# Side-chain swaps in a nanobody against ArsD

The target is ArsD, the arsenical resistance operon repressor from Bacillales: MAKIRIYDPALCCPTGVCGPSVDPELTRIATALFMLEKKGADVARYNLGSEPQAFIDEKNVNQLLNDKGTEALPVVVVNDKVELTGKYPTNEQLAKWTGISVQELTKEPKKMKGIELL

The starting nanobody is: QVQLQESGGGLVQPGGSLRLSCAASGFTSHIILMSWVRQAPGEGREWVSSIMYESGSEYYADSVKGRFTIARDNVKNTLYLLMDSLKSDDTAVYYCARLLRDSSGRLENYWGQGTQVTVSS

Structure prediction before any mutation:
């Protein structure tokens, strides 16, 4: 099962549901990563605004920020190799890397701890 | 090269207010982000708030939203943290930090020395 690290831009609301409208892409990726974590996948997510040291410590991300600036974000690192820049992975890509089906990534949690908002 | 110095900490009662300041000197170019981070005794560092240098967008940890305000004065090269409705859980050493690209083009995070905030009845 692949090691997946996602390096977010500075986000106020990584789930996409904190404001008056829903951001479907942020909601999709947050749901998928939550389900992957519940299935025991090695996934983690870092926010530039709150966790800048993680972006320095991962040399490939540091280099991308040096080369392209913050527009390179989000950056997706899979098994210590940069796979995506400027976009989040699809559920199909996540399924390919982890062996967990796309259907498992889209299940509806009634209430997710740490994502309960407002 | 960059030197950051916090001030404004102290002893305050629950419900009280403080304003922290972080003066910067010896700057190099290209500040990306300015932050406040705190550390309670025996705990790891906890991110509190950040402001993006270019956009001025402000970010807060859930534990401080609605009570703390980050602000800056670019003319005085100073970052602020306005803390209201203080609780005992806010007791910590508060550090300012800056994420910047130094003159060699390297992305670096620079830290201040810290200022103690103690909330005690």
């Amino acid at each position: 099962m692949a090691k997946i690290r996602i390096y977010d831009p500075a986000l106020c609301c990584p789930t996409g549901v904190c404001g008056p409208s829903v951001d479907p892409e942020l909601t999709r990726i947050a749901t998928a990563l939550f389900m992957l974590e519940k299935k025991g996948a090695d996934v983690a997510r870092y926010n530039l605004g709150s966790e800048p040291q993680a972006f320095i410590d991962e040399k490939n991300v540091n280099q991308l920020l040096n080369d392209k600036g913050t527009e390179a974000l989000p950056v997706v690192v899979v098994n210590d190799k940069v796979e995506l820049t400027g976009k989040y992975p699809t559920n199909e890509q996540l399924a390919k890397w982890t062996g967990i089906s796309v259907q498992e990534l889209t299940k509806e949690p009634k209430k997710m701890k740490g994502i309960e908002l407002l | 090269q960059v030197q950051l110095q916090e001030s404004g900490g102290g002893l305050v009662q629950p419900g009280g207010s403080l304003r922290l300041s972080c003066a910067a000197s010896g700057f190099t170019s290209h500040i990306i982000l300015m932050s406040w981070v705190r550390q309670a005794p025996g705990e790891g560092r906890e991110w509190v708030s950040s402001i993006m240098y270019e956009s001025g967008s402000e970010y807060y940890a859930d534990s401080v939203k609605g009570r703390f305000t980050i602000a800056r004065d670019n003319v005085k090269n100073t970052l602020y943290l306005l803390m209201d409705s203080l609780k005992s859980d806010d007791t910590a050493v508060y550090y300012c930090a800056r994420l910047l690209r130094d003159s060699s083009g390297r992305l670096e995070n620079y830290w201040g020395q810290g200022t103690q905030v103690t909330v005690s009845s």

The site on ArsD combines loop residues A10, L11, C12, L48, G49 and S50 with helical residues P52, Q53, I56, N62, L65, N66 and T70. Numbering runs sequentially along each chain, without an antibody scheme. All structures and effects here come from computation, not from experiment.

Each candidate is built on the current lead, the best design so far. At first that is the starting nanobody, which cannot be placed reliably on ArsD.

## S50H

S50H, in CDR2, is a predicted step back from the current lead. Neither the small serine nor the bulkier histidine gives a trustworthy complex, so contacts cannot explain the difference. The serine stays.

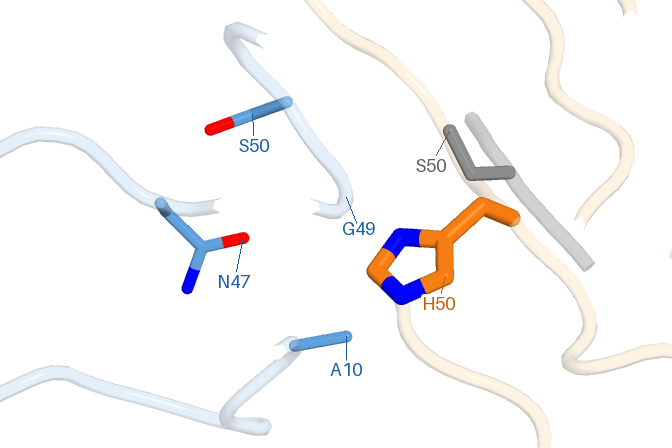
S50H near target A10, N47, G49 and S50, with the old side chain gray, the new one orange and target residues blue. Dashes in these pictures mark polar contacts in a single prediction; the description keeps to bonds found in a majority of the models.

## L99F

With L99F in CDR3, the modelled grip is tighter than before. The nanobody now has a definite placement, with the phenyl ring against target L48, P52 and I56. A larger nonpolar side chain plausibly covers this hydrophobic patch better in this setting. This candidate becomes the current lead.

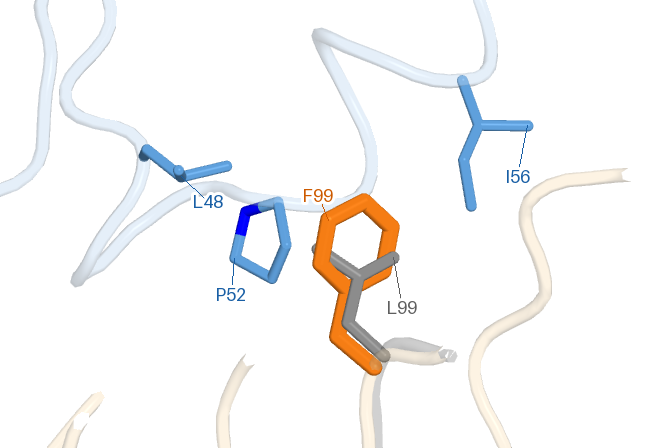
L99F with target L48, P52 and I56.

## I31E

On this prediction, I31E in CDR1 would strengthen binding. Neither side chain keeps in touch with ArsD, so the effect looks indirect. Binder M52 now meets target L48, and binder F99 reaches target F55 and L65. That extra packing may outweigh two losses: binder R101's hydrogen bond to the target L65 backbone, and binder L107's packing against target N62. E31 is carried forward.

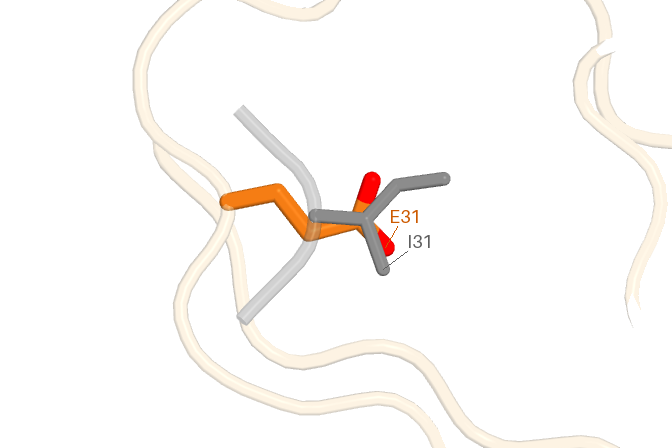
I31E, with no target residue near enough to draw.

## E58K

E58K, in CDR2, is computed to be neutral for binding. The glutamate only grazes target C12, and the lysine makes no lasting contact. Charge seems to matter little at this peripheral position, and the current lead keeps E58.

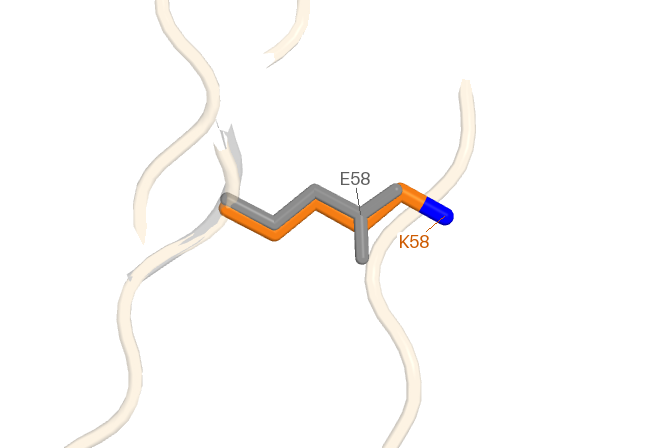
E58K, with no target residue within drawing range.

## R101P

Set against the current lead, R101P in CDR3 has equivalent predicted binding. The arginine hydrogen-bonds to both the backbone and side chain of target N66, whereas proline, which has no donor, merely brushes it. Those bonds may add little, perhaps because water satisfies the same groups. The swap is not kept.

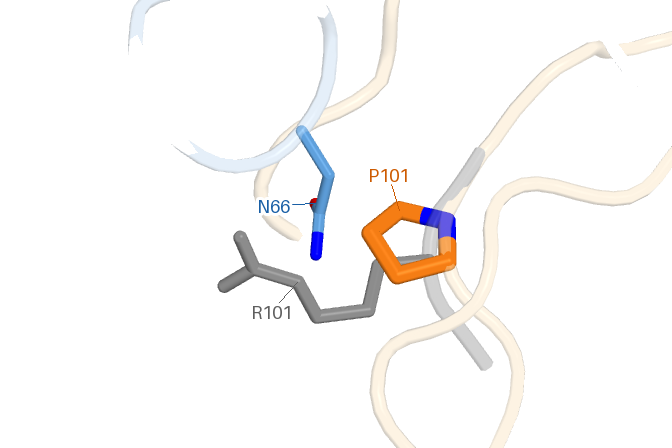
R101P beside target N66.

## R101Y

R101Y is a regression in computed binding. The tyrosine hydrogen-bonds to the backbone of target L65 and N66 and rests against N66, which looks attractive locally. But binder M52 loses target L48, and binder F99 loses target F55 and L65. Accommodating the ring may cost more hydrophobic packing than its own contacts repay. R101 stays.

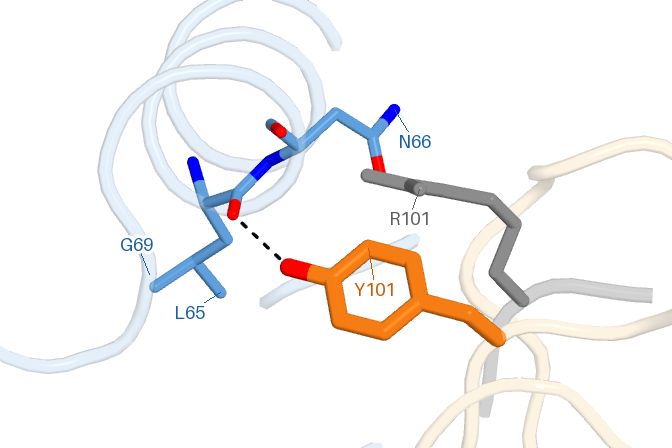
R101Y with target L65, N66 and G69.

## I32N, S35T, Y59F and F99Y

With I32N, S35T, Y59F and F99Y together, the predicted grip is far looser. In the current lead's CDR1, I32 skims target L48, L65 and T70, and S35 skims target G49. CDR2's Y59 lies on target A10, L11 and C12, while binder F99 covers the hydrophobic patch.

The candidate has no reliable placement and is dropped. Putting polar groups at 32 and 99 beside nonpolar surface is a plausible cause, but no single swap can be blamed.

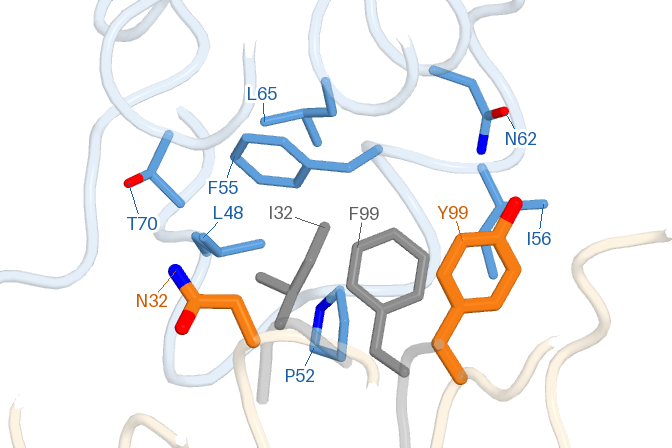
F99Y and I32N, overlaid on the earlier design's pose, with target L48, P52, F55, I56, N62, L65 and T70.

## R106G

R106G in CDR3 would be expected to weaken binding. The arginine makes only glancing contact with target N66, and glycine makes no steady contact. Binder M52 also comes away from target L48. Glycine's flexibility may unsettle the loop, though the contacts do not establish that. The current lead retains R106.

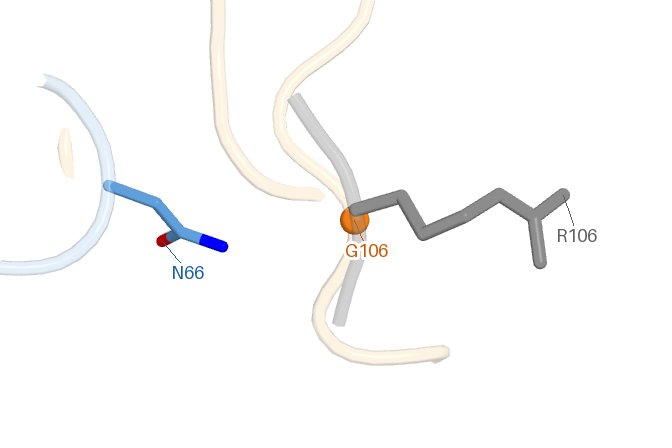
R106G near target N66.

## I32W and R101K

I32W with R101K is predicted to be strongly unfavorable for binding. Binder I32 lightly touches target L48, L65 and T70, and binder R101 bonds to target N66, but after the swaps no convincing complex forms. Tryptophan may be too bulky for the isoleucine's space, although this pair cannot separate the two effects. Neither is kept.

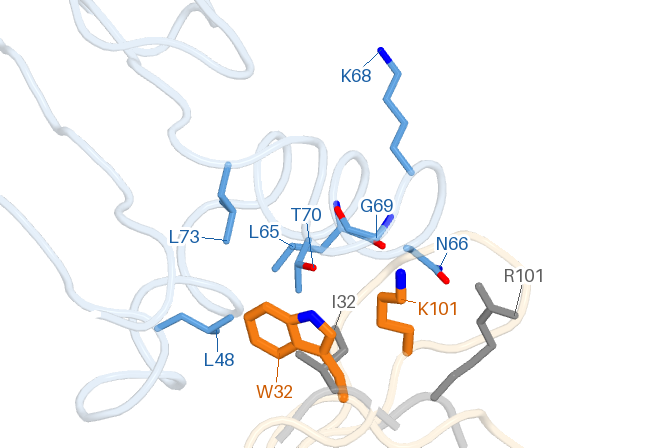
I32W and R101K, superimposed on the earlier design's pose, with target residues including L48, L65, N66 and T70.

## E108R

Compared with the current lead, E108R in CDR3 is predicted to bind worse. Both side chains just reach target I56, so the local contact explains little. Elsewhere, binder M52 loses target L48 and binder F99 loses target F55, suggesting that the charge reversal shifts how the loops sit. E108 stays.

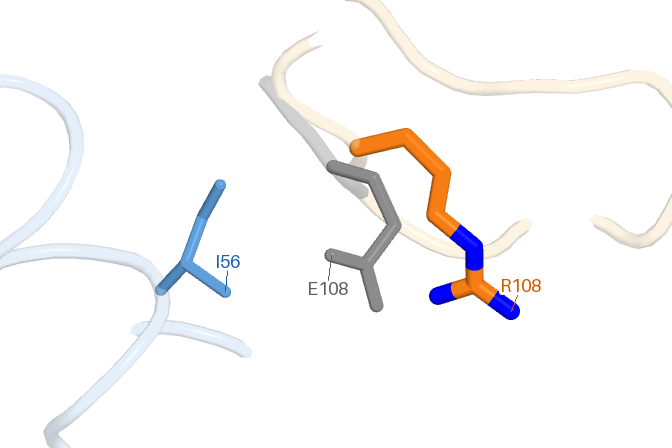
E108R beside target I56.

## R101K

R101K alone brings no real change in predicted binding. Lysine keeps a hydrogen bond to target N66 but gives up the one to its backbone. This fits the tolerance for proline here, and points to I32W as the likely problem in the earlier pair. The current lead is unchanged.

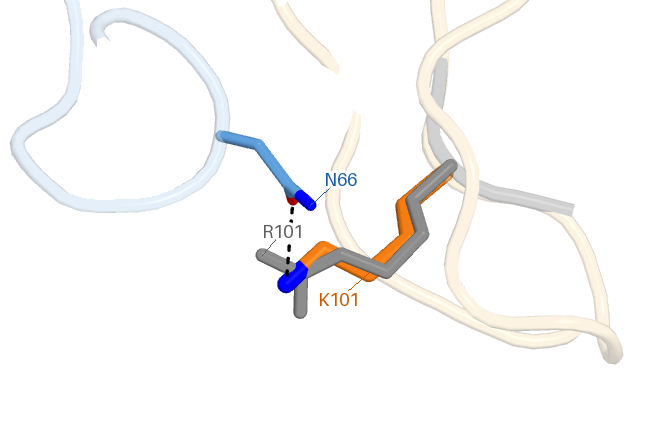
R101K with target N66.

## I32E

The I32E candidate's modelled grip is much looser. Isoleucine's light contacts with target L48, L65 and T70 give way to a complex too uncertain to read. A carboxylate beside two leucines would probably shed water with little compensation. The swap is discarded.

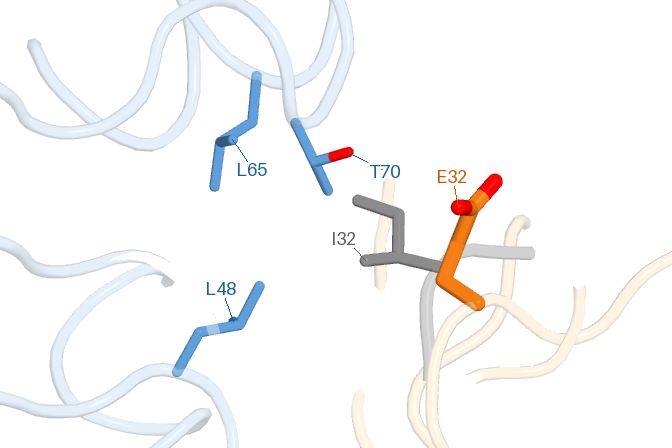
I32E with target L48, L65 and T70.

## E31V, S104Q, E108R and N109D

On this prediction, E31V, S104Q, E108R and N109D together would make binding far weaker. Binder E31 and S104 have no steady partners, while binder E108 brushes target I56 and binder N109 brushes target P52 and I56. The candidate cannot be placed with confidence and is set aside.

E108R is already unfavorable alone. Removing E31 or putting a charge at 109 near nonpolar residues may add to the damage, but their shares are unknown.

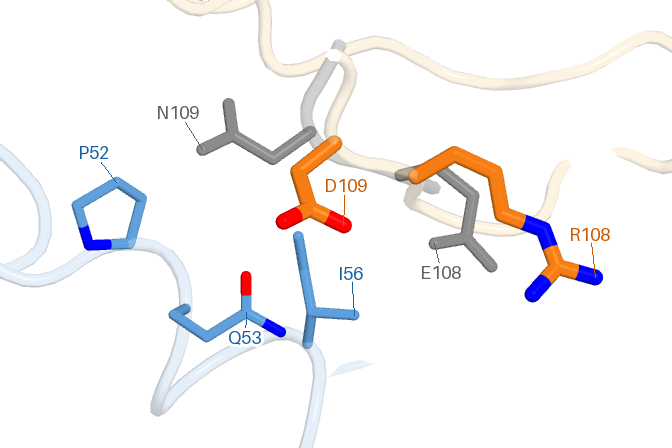
N109D and E108R with target P52, Q53 and I56.

## R101Q and L107W

R101Q with L107W is computed to be highly unfavorable for binding. In the current lead, R101 bonds to target N66, and L107 lies against target L65 and N66 while its backbone hydrogen-bonds to target N62. No dependable arrangement survives the swaps, and both are dropped. Since 101 accepts proline and lysine, crowding by tryptophan at 107 is the likelier cause, though it is not isolated.

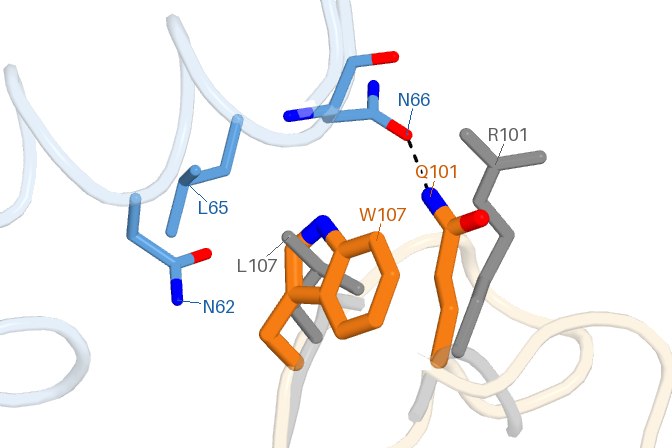
L107W and R101Q with target N62, L65 and N66.

## I32F

Judged against the current lead, I32F has far worse predicted binding. Isoleucine's slight contacts with target L48, L65 and T70 again give way to an uncertain placement. Phenylalanine is nonpolar, so hydrophobicity alone is evidently insufficient. Taken with the asparagine, tryptophan and glutamate candidates, this suggests a need for something both compact and nonpolar. I32 stays.

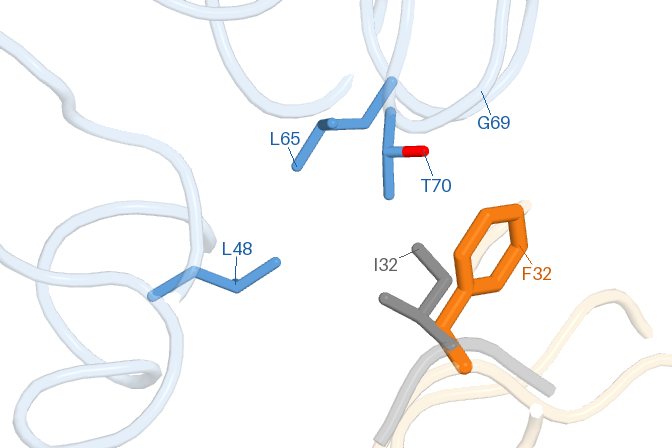
I32F with target L48, L65, G69 and T70.

## S104Y and N109L

S104Y with N109L, both in CDR3, is a predicted improvement on the current lead. Position 104 makes no steady contact either way. At 109, an asparagine grazing target P52 and I56 becomes a leucine seated against P52, while binder F99 lets go of that proline. Leucine suits the nonpolar ring, but the credit belongs to the pair, and both go forward.

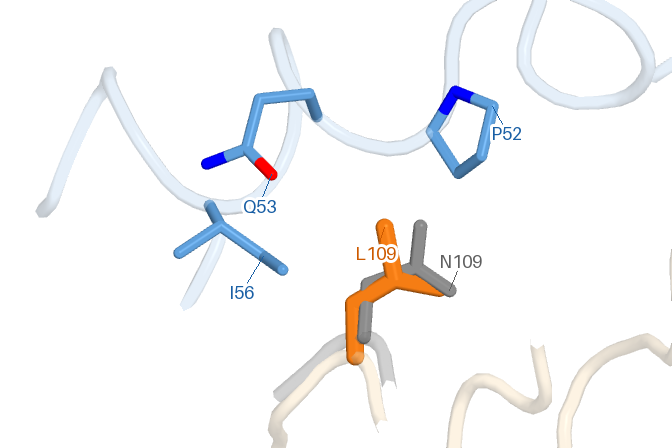
N109L with target P52, Q53 and I56.

## S55D, F99L, L100G and S103P

With S55D in CDR2 and F99L, L100G and S103P in CDR3, the computed grip is tighter. Binder positions 55, 100 and 103 have no lasting contact before or after. Where F99 meets target L48, F55, I56 and L65, leucine keeps only I56. Binder L33 also loses target G49, and binder M52 loses target L48.

In exchange, binder E54 gains a hydrogen bond to target T70, and binder L109 spreads onto target Q53. These contacts do not clearly explain the gain. Glycine and proline may reshape CDR3 so that the ring at 99 is no longer needed. All four swaps enter the current lead.

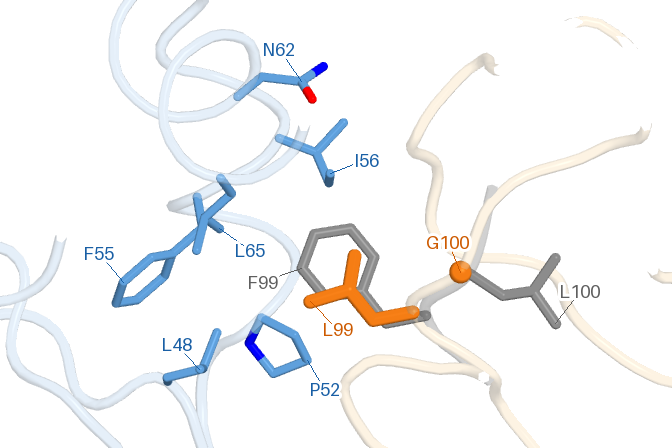
F99L and L100G with target L48, P52, F55, I56, N62 and L65.

## L33W

L33W in CDR1 would be expected to weaken binding greatly. The leucine rests on target L48, whereas the tryptophan candidate finds no credible placement. The indole is probably too large to fit against this target loop, and L33 stays.

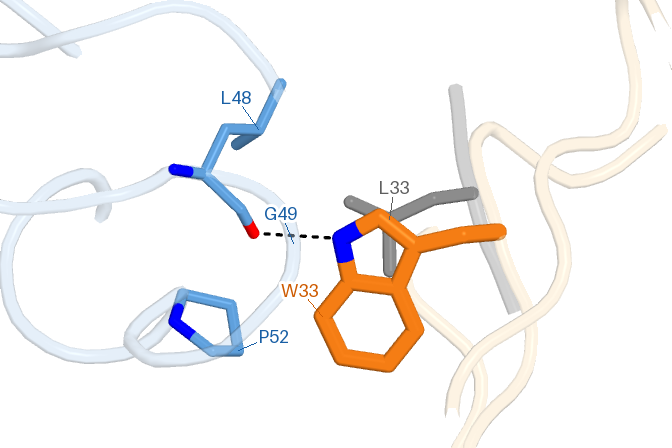
L33W with target L48, G49 and P52.

## What ArsD wants from a binder

The best design overall is: QVQLQESGGGLVQPGGSLRLSCAASGFTSHEILMSWVRQAPGEGREWVSSIMYEDGSEYYADSVKGRFTIARDNVKNTLYLLMDSLKSDDTAVYYCARLGRDPYGRLELYWGQGTQVTVSS

It carries I31E, S55D, L100G, S103P, S104Y and N109L, with position 99 back at leucine. Its predicted binding is far better than the starting nanobody's, and its interface is modelled with confidence.

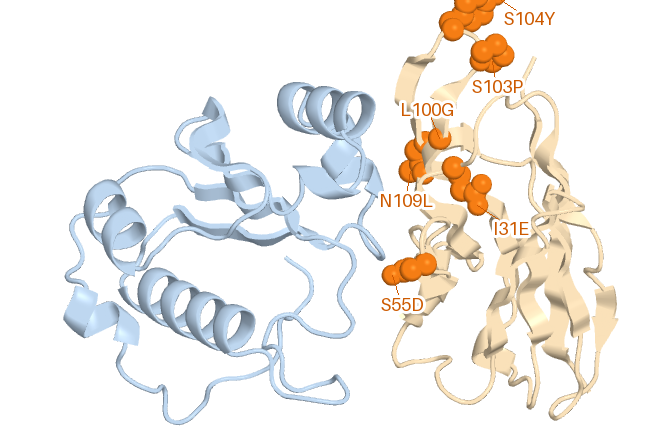
The final complex, with ArsD pale blue, the nanobody pale orange and side chains that differ from the start as orange spheres.

The predictions favor medium-sized aliphatic side chains over the target's hydrophobic patch. Binder I32 and L107 meet target L65, binder L33 meets target L48, binder L99 meets target I56, and binder L109 covers target P52 and Q53. Position 99 depends on context: phenylalanine helps in the starting loop, while leucine serves in the altered one.

Along the target loops, the modelled interface uses aromatics and smaller partners. Framework W47 and binder S50 both hydrogen-bond to the backbone of target G49. Binder Y59 covers target A10, L11 and C12, with binder M52 also on A10. Other hydrogen bonds join binder E54 to target T70, and the backbones of binder G105 and L107 to target N66 and N62, respectively. Binder R101 also bonds to N66, though lysine or proline does about as well.

The predictions argue against large rings at 32, 33 and probably 107, a negative charge at 32, histidine at 50, tyrosine at 101, glycine at 106 and arginine at 108. They also favor attention to residues off the contact surface, such as glutamate at 31, which may help by setting how the loops present their nonpolar side chains.